# A minibinder against the thioredoxin-like protein YdfQ

A phenylalanine sits in a loop of the Bacillaceae thioredoxin-like protein YdfQ, its aromatic ring flanked in sequence by the smaller side chains of a valine and a threonine. This protein was the target for a 63-residue minibinder.

Target sequence: MREFKQLTSIAMVKNFVQSHSLTFLFISRPDCSVCHGLFPQVQALMSHYPEIKPGHINADQVPETAGEFSVFTVPVLLLFVEGKEYLREARIVHLQLLDEKVGRIYKNVAG

Starting binder: QNPFSFYHGGYDFEKLKEYEKGDKYYFLFRARNKKGEIKYFLAIEYYEDDKAKVKKYELKKDN

In silico complex, binder last:
């Protein structure tokens, strides 16, 4: 199970995305019960992708996330390659499909 | 369905509704600035050439 870096400001988020070749963001809010159930499953999934640097954003703590990354609901999952958004999943996340999409991107970048 | 509010570009945005149609997701916002001016925006989330995109459109009144 992967430990996710807690990103607590928009500056920290931008630096995180720009400082690594592969970054993954899990965006949630404290009152999101779907997010609480989904997060540990995403942590387990990220253990298959050691080159991905995973981070977590509390959208209530970092309200700039909505405007910066067009995050208009939660949960939202983003994968960046060289600072560019390549994958976006929102609301209802299908873990098997997420794994397949992440896996294809990962193979092309890390492999 | 929980409303999602945020501040951006001098406006406070409130999500009024969201829905899925086909392979796209739609978000309707009401934006209010400090002067009390109100604008409406539609954001559309979709994939193009396996790349996730979100486009935003201001909804304008007809005369």
């Amino acid at each position: 199970m992967r430990e996710f870096k807690q990103l607590t400001s928009i500056a920290m988020v931008k630096n995180f995305v720009q400082s690594h070749s592969l970054t993954f963001l899990f965006i949630s809010r404290p009152d999101c019960s779907v997010c609480h159930g989904l997060f540990p499953q995403v942590q387990a999934l990220m253990s298959h992708y050691p080159e991905i640097k995973p981070g977590h954003i509390n959208a209530d703590q970092v309200p700039e996330t909505a405007g910066e990354f067009s995050v208009f609901t939660v949960p939202v999952l983003l994968l960046f390659v060289e600072g560019k958004e390549y994958l976006r999943e929102a609301r209802i996340v299908h873990l098997q499909l997420l794994d397949e999409k992440v896996g294809r991107i990962y193979k092309n970048v890390a492999g | 369905q929980n409303p999602f509010s945020f501040y951006h570009g001098g406006y406070d945005f409130e999500k009024l509704k969201e829905y899925e149609k086909g392979d796209k997701y739609y978000f309707l916002f009401r934006a209010r600035n400090k002067k009390g001016e109100i604008k409406y925006f539609l954001a559309i989330e979709y994939y193009e050439d396996d790349k996730a995109k979100v486009k935003k459109y201001e909804l304008k009144k007809d005369n």

Nothing was measured at the bench: every structure and every outcome was a computed prediction. Each trial made substitutions in the baseline, meaning the best design up to that point. The starting binder had no reliable placement on the target, so its residues had no contacts to assign.

## The binder's strands and N-terminal loop

Trial 1 put K15F into the binder's second strand and V54T into its fifth. Per the model, the pair probably lowered affinity for the target. The variant found no definite position either, so there were no contacts to explain the loss.

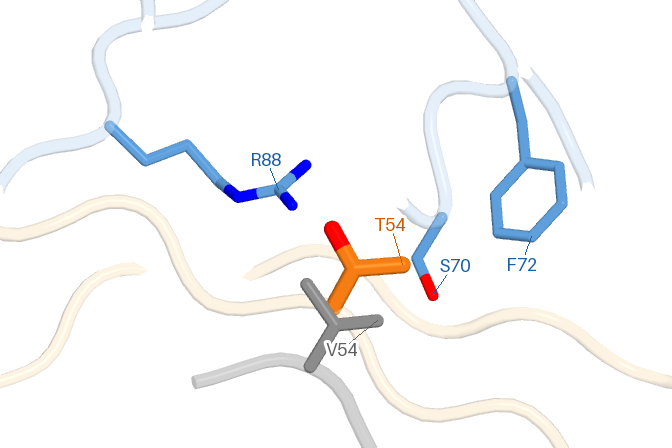
V54T near target S70, F72 and R88, with the old side chain gray, the new one orange and the target's residues blue. These views use one predicted model apiece and draw its polar contacts as dashes; only those that persist from model to model count as bonds in the text.

Trial 2 combined F4Y in the N-terminal loop, F6V in the first strand and E18L in the second. Predicted binding went down, and the docking stayed uncertain. Trading a ring for valine may have removed useful hydrophobic surface.

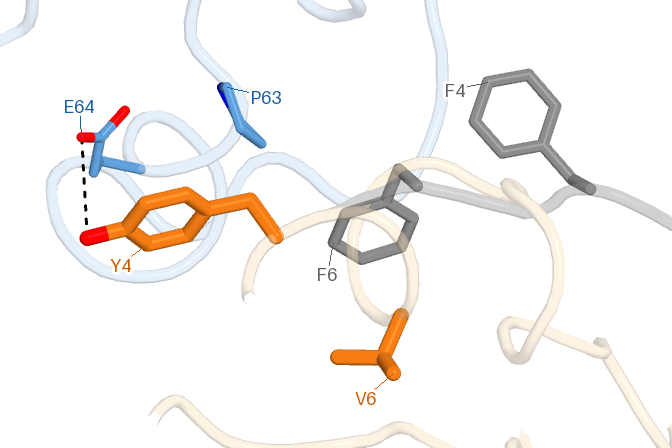
F4Y and F6V near target P63 and E64, with the old binder laid onto the new pose.

Trial 3 made H8L, E45Y and A52W in the first, fourth and fifth strands. Set against the baseline, the variant was computed to be the inferior binder. Three more hydrophobic side chains were not enough to settle it on the target.

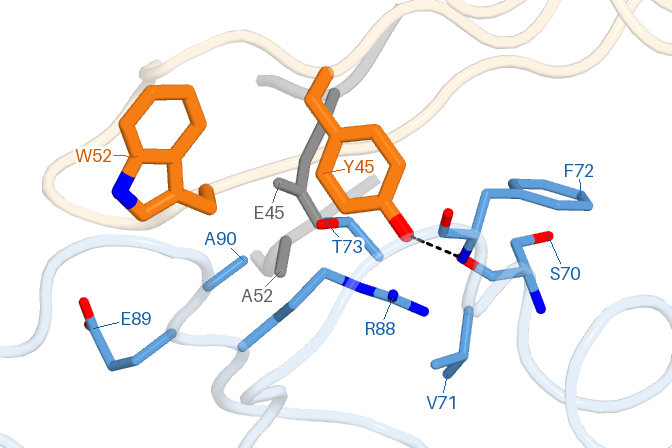
E45Y and A52W with target S70 to T73 and R88 to A90.

Trial 4 brought together F4L, K15M and, in the fourth strand, K39R. Following these substitutions, the binder was predicted to bind about as strongly as before, and they were not kept. Contacts could now be read, however: binder L4 lay against target R29, A59, A66 and F72, binder M15 also met F72, and binder R39 had no steady partner. Aliphatic side chains could apparently fit around the target's ring, though without a net gain here.

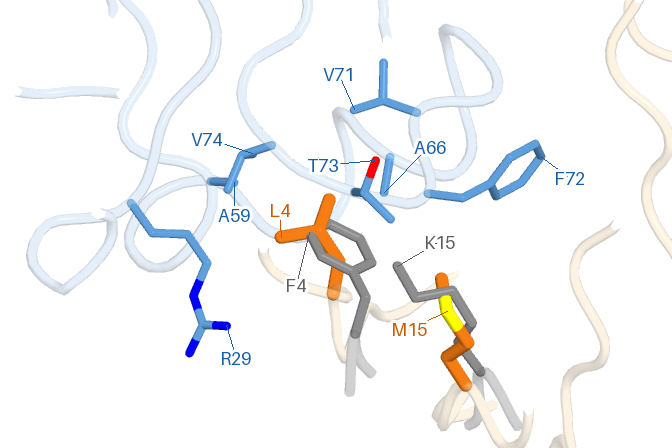
F4L and K15M with target R29, A59, A66 and F72.

Trial 5 paired P3W in the loop with E45A in the fourth strand. Together they decreased the binder's predicted affinity. No dependable complex emerged to show whether the added bulk or the missing charge mattered.

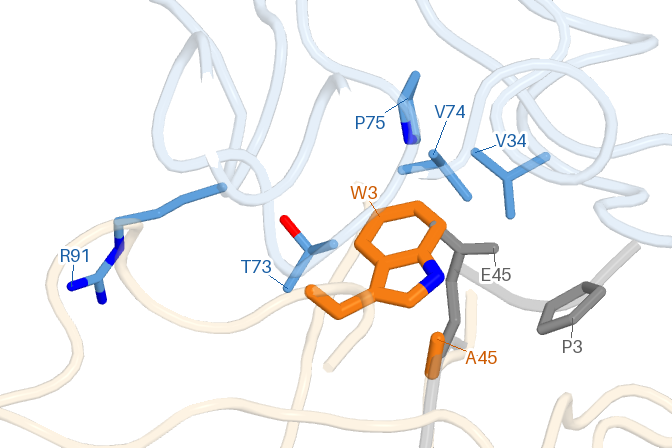
P3W and E45A near target V34, T73 and R91, with the old binder laid onto the new pose.

Trial 6 changed two first-strand residues, with F6M and H8Y. The computed verdict was that they destabilized binding. The binder's position remained unresolved, and so did the cause.

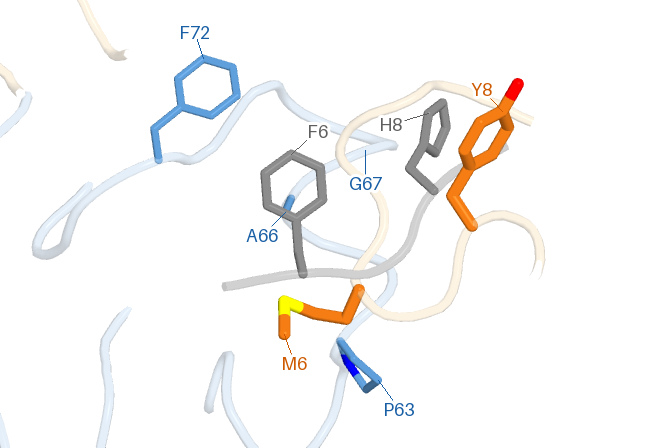
F6M and H8Y with target P63, A66, G67 and F72.

Trial 7 made H8S, E18T and, in the fourth strand, A43L. According to the model, these probably lowered affinity, again without a clear binding mode. Leucine, tyrosine and serine at binder position 8 had now all appeared in poorer variants, although never alone.

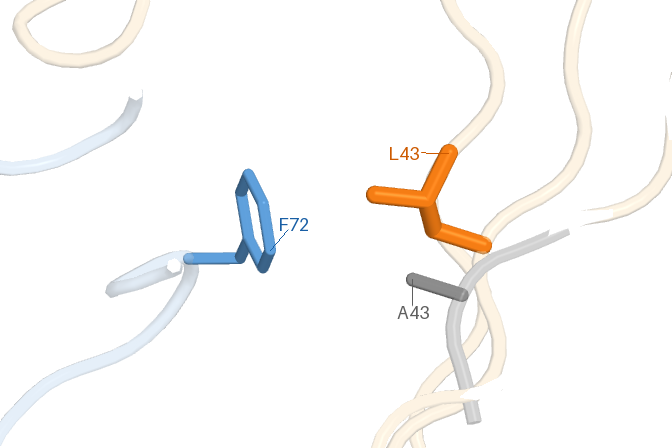
A43L beside target F72.

## The target's F72 loop and R88 to A90 strand

Trial 8 placed Y11L in the binder's second strand and Y47R in its fourth. With both tyrosines replaced, predicted binding fell. The placement was too uncertain to blame either substitution.

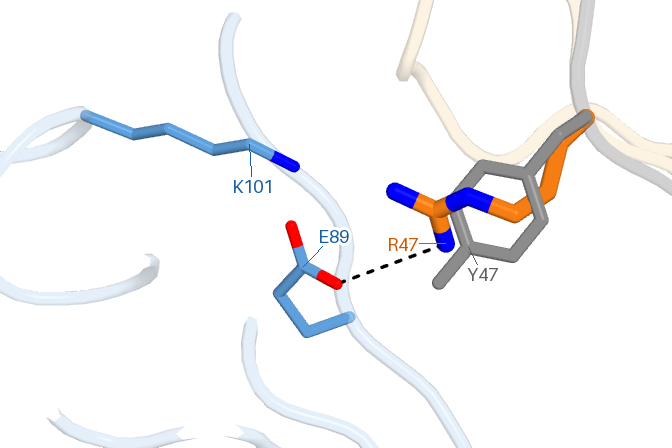
Y47R near target E89 and K101, with the old binder laid onto the new pose.

Trial 9, still working from the undocked starting design, combined F4L, Y47R and A52L. Compared with the baseline, its modelled binding was far superior, and all three substitutions were carried forward.

Binder L4 now rested on target A66 and F72, and binder L52 on target R88 and E89. Binder R47 formed a salt bridge with E89, while lying close to the like charge of target K101. Leucine can pack along the methylene stems of charged residues, so I suspect that L52 and R47 fastened the binder to the target's strand while L4 held the loop. A52L was the only previously untried substitution, but the other two had been tested in different company, so it could not take sole credit.

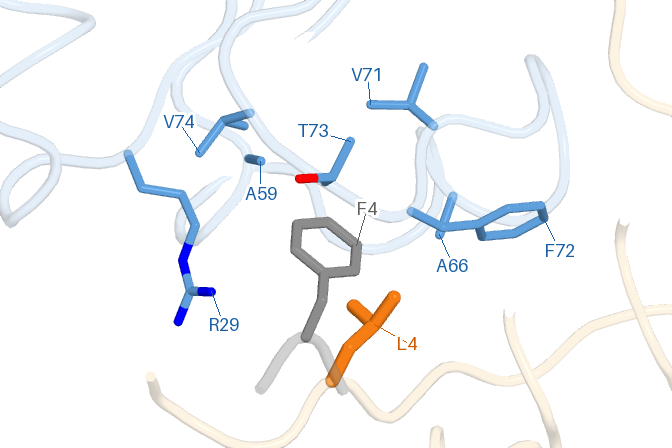
F4L with target R29, A59, A66 and F72.

Trial 10 introduced three phenylalanines, P3F, L4F and L52F. Binder P3 had no steady contact, L4 touched target A66 and F72, and L52 touched target R88 and E89. Afterwards the binder was expected to bind far more weakly.

Binder F3 only grazed target R29, F4 kept target F72 but lost A66, and F52 met target R88 and A90 instead of R88 and E89. Elsewhere, binder K15 lost its hydrogen bond to the F72 backbone, and binder F27 came away from target T73. The rigid rings may have propped apart surfaces that leucine allowed to close, which would also fit the poorer variants carrying F4Y and A52W.

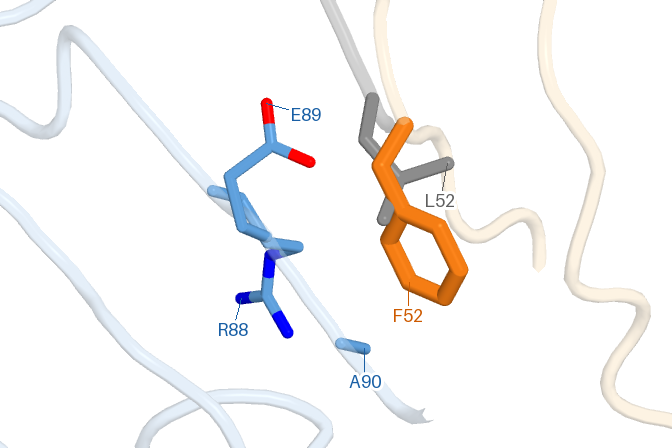
L52F with target R88, E89 and A90.

Trial 11 made F6Y, F27V and R47E. Binder F6 had covered target A66, G67 and F72, F27 in the third strand had leaned on target F72 and T73, and R47 had paired with target E89. The substitutions sharply decreased predicted affinity, and the defined docking was lost. Each was a plausible cause: a hydroxyl added at a close nonpolar contact, a ring removed from beside F72, and an acid set opposite another acid.

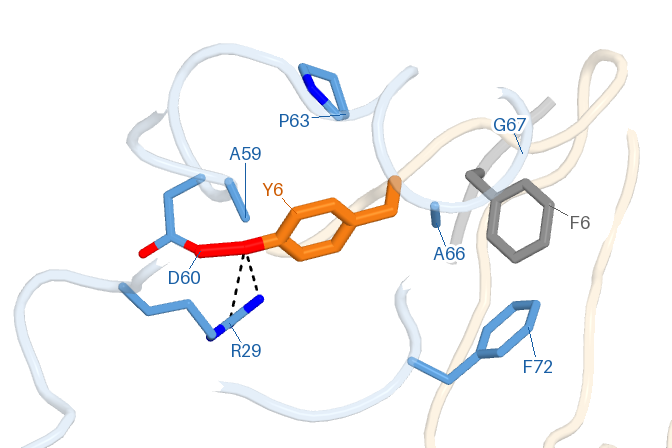
F6Y with target P63, A66, G67 and F72.

## The binder's second strand and outlying positions

Trial 12 paired K15M with D62N near the C terminus. Binder K15 had donated a hydrogen bond to the backbone of target F72, whereas D62 had no regular partner. The model judged the pair stabilizing for binding, and this became the baseline.

Binder M15 packed against F72, N62 still made no lasting contact, and a salt bridge between binder D50 and target R104 disappeared. Methionine's flexible thioether suits an aromatic neighbour, making it the likelier contributor, though it was not isolated. It had made the same contact in trial 4 with no net gain, so any benefit may have depended on the rest of the interface.

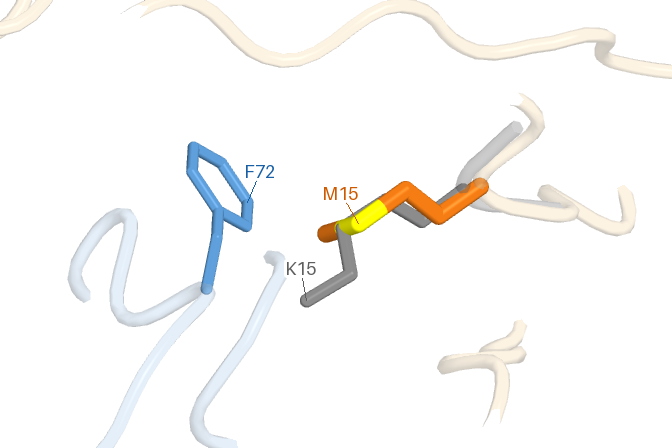
K15M beside target F72.

Trial 13 made E14I in the second strand and E48D in the fourth, where neither glutamate had consistently touched the target. Per the model, they probably boosted affinity, and both were kept. Neither new side chain engaged the target, but binder H8 gained packing against target E68. Isoleucine favors strands and might have steadied the sheet, but the contacts offered no direct explanation.

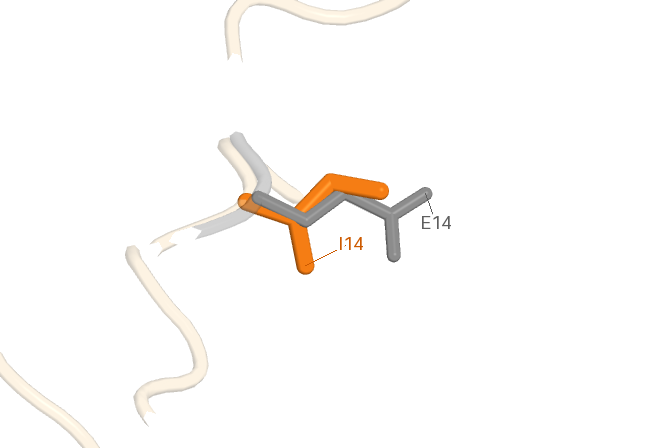
E14I, with no target residue close enough to be drawn.

## Around the target's R91 and K101

Trial 14 combined E18S, Y25T and E45Y. Binder E18 had only brushed target T73, while Y25 lay against target R91 and E45 formed a salt bridge with it. Predicted binding dropped steeply, leaving no trustworthy pose. An aromatic ring and a carboxylate are complementary partners for arginine, and removing both probably left R91 poorly accommodated.

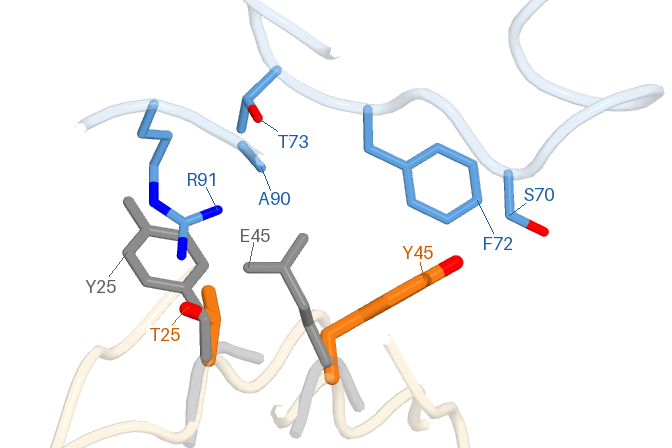
E45Y and Y25T near target F72, T73 and R91, with the variant laid onto the earlier design's pose.

Trial 15 reversed two charges with E45K and K51E. Binder E45 had been the partner of target R91, and K51 in the fifth strand had made only glancing contact with target Y86. Against the baseline, the variant's computed binding was far inferior, and it could no longer be placed reliably. Repulsion between lysine and R91 seemed the likeliest reason. Every replacement of E45 had come in a poorer variant, though always alongside other substitutions.

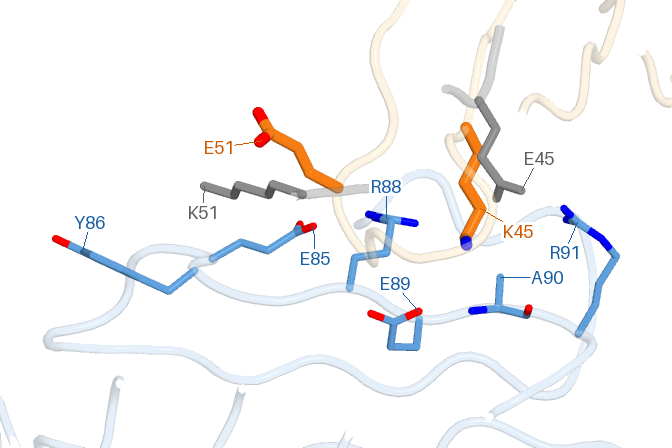
E45K and K51E near target Y86, E89 and R91, with the variant laid onto the earlier design's pose.

## The binder's third strand and D50 loop

Trial 16 made F27R and D50K. Binder F27 had packed against target F72 and T73, and D50 had held target K101 through both a backbone hydrogen bond and a salt bridge. After these substitutions the binder was predicted to bind much more weakly, with no settled orientation. Arginine presumably brought a charge into the nonpolar cluster around F72, while lysine would have repelled K101.

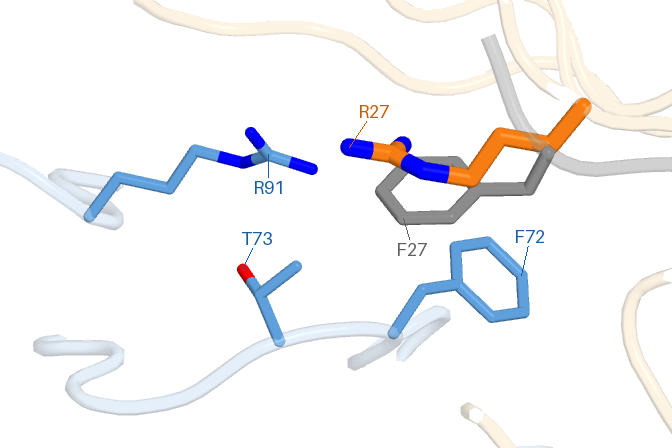
F27R with target F72, T73 and R91.

Trial 17 paired F29R with D50S. Binder F29 had been another neighbour of target F72, and D50 the partner of target K101. The pair greatly decreased predicted affinity, and again no clear complex formed. Serine would remove the salt bridge without adding repulsion, so lost pairing with K101, a charge beside F72, or both could account for this result and the previous one.

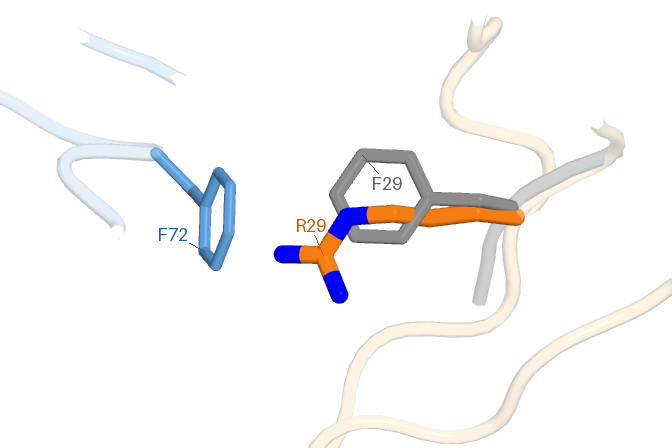
F29R beside target F72, with the variant laid onto the earlier design's pose.

## The whole interface

The best design was the one from trial 13, carrying F4L, E14I, K15M, Y47R, E48D, A52L and D62N. It had a confidently modelled interface and was predicted to bind far better than the start.

Final binder: QNPLSFYHGGYDFIMLKEYEKGDKYYFLFRARNKKGEIKYFLAIEYRDDDKLKVKKYELKKNN

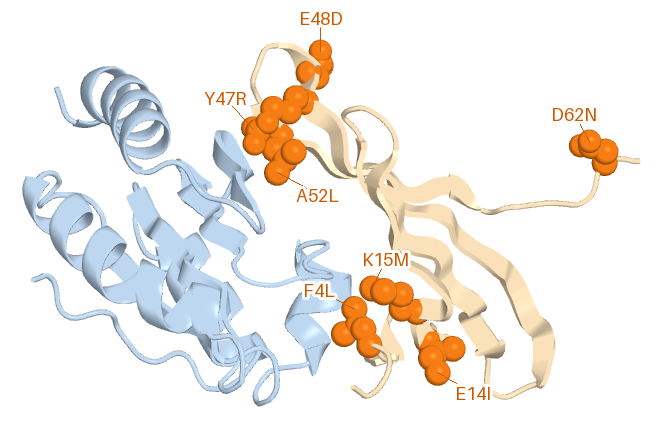
The final complex, with the target pale blue, the binder pale orange and the side chains that differ from the start as orange spheres.

The predictions favored a nonpolar pocket around target F72, built from binder L4, F6, M15, F27, F29 and A43. Beside it, binder F6 and H8 covered the target's helix at A66 to E68. A second patch used medium-sized aliphatic side chains, with binder L52 along target R88 to A90 and binder V54 against target S70 and R88. Matched charges completed the site: binder E45, supported by the ring of Y25, faced target R91, binder R47 faced target E89, and binder D50 faced target K101.

Because substitutions always came in groups, the preference at any one position remained an inference. Taken together, the predictions favored leucine over aromatic rings at binder positions 4 and 52, methionine at 15, and phenylalanine at 6, 27 and 29. They argued against shrinking or charging the pocket around F72, and against removing or reversing the charges at binder positions 45, 47 and 50.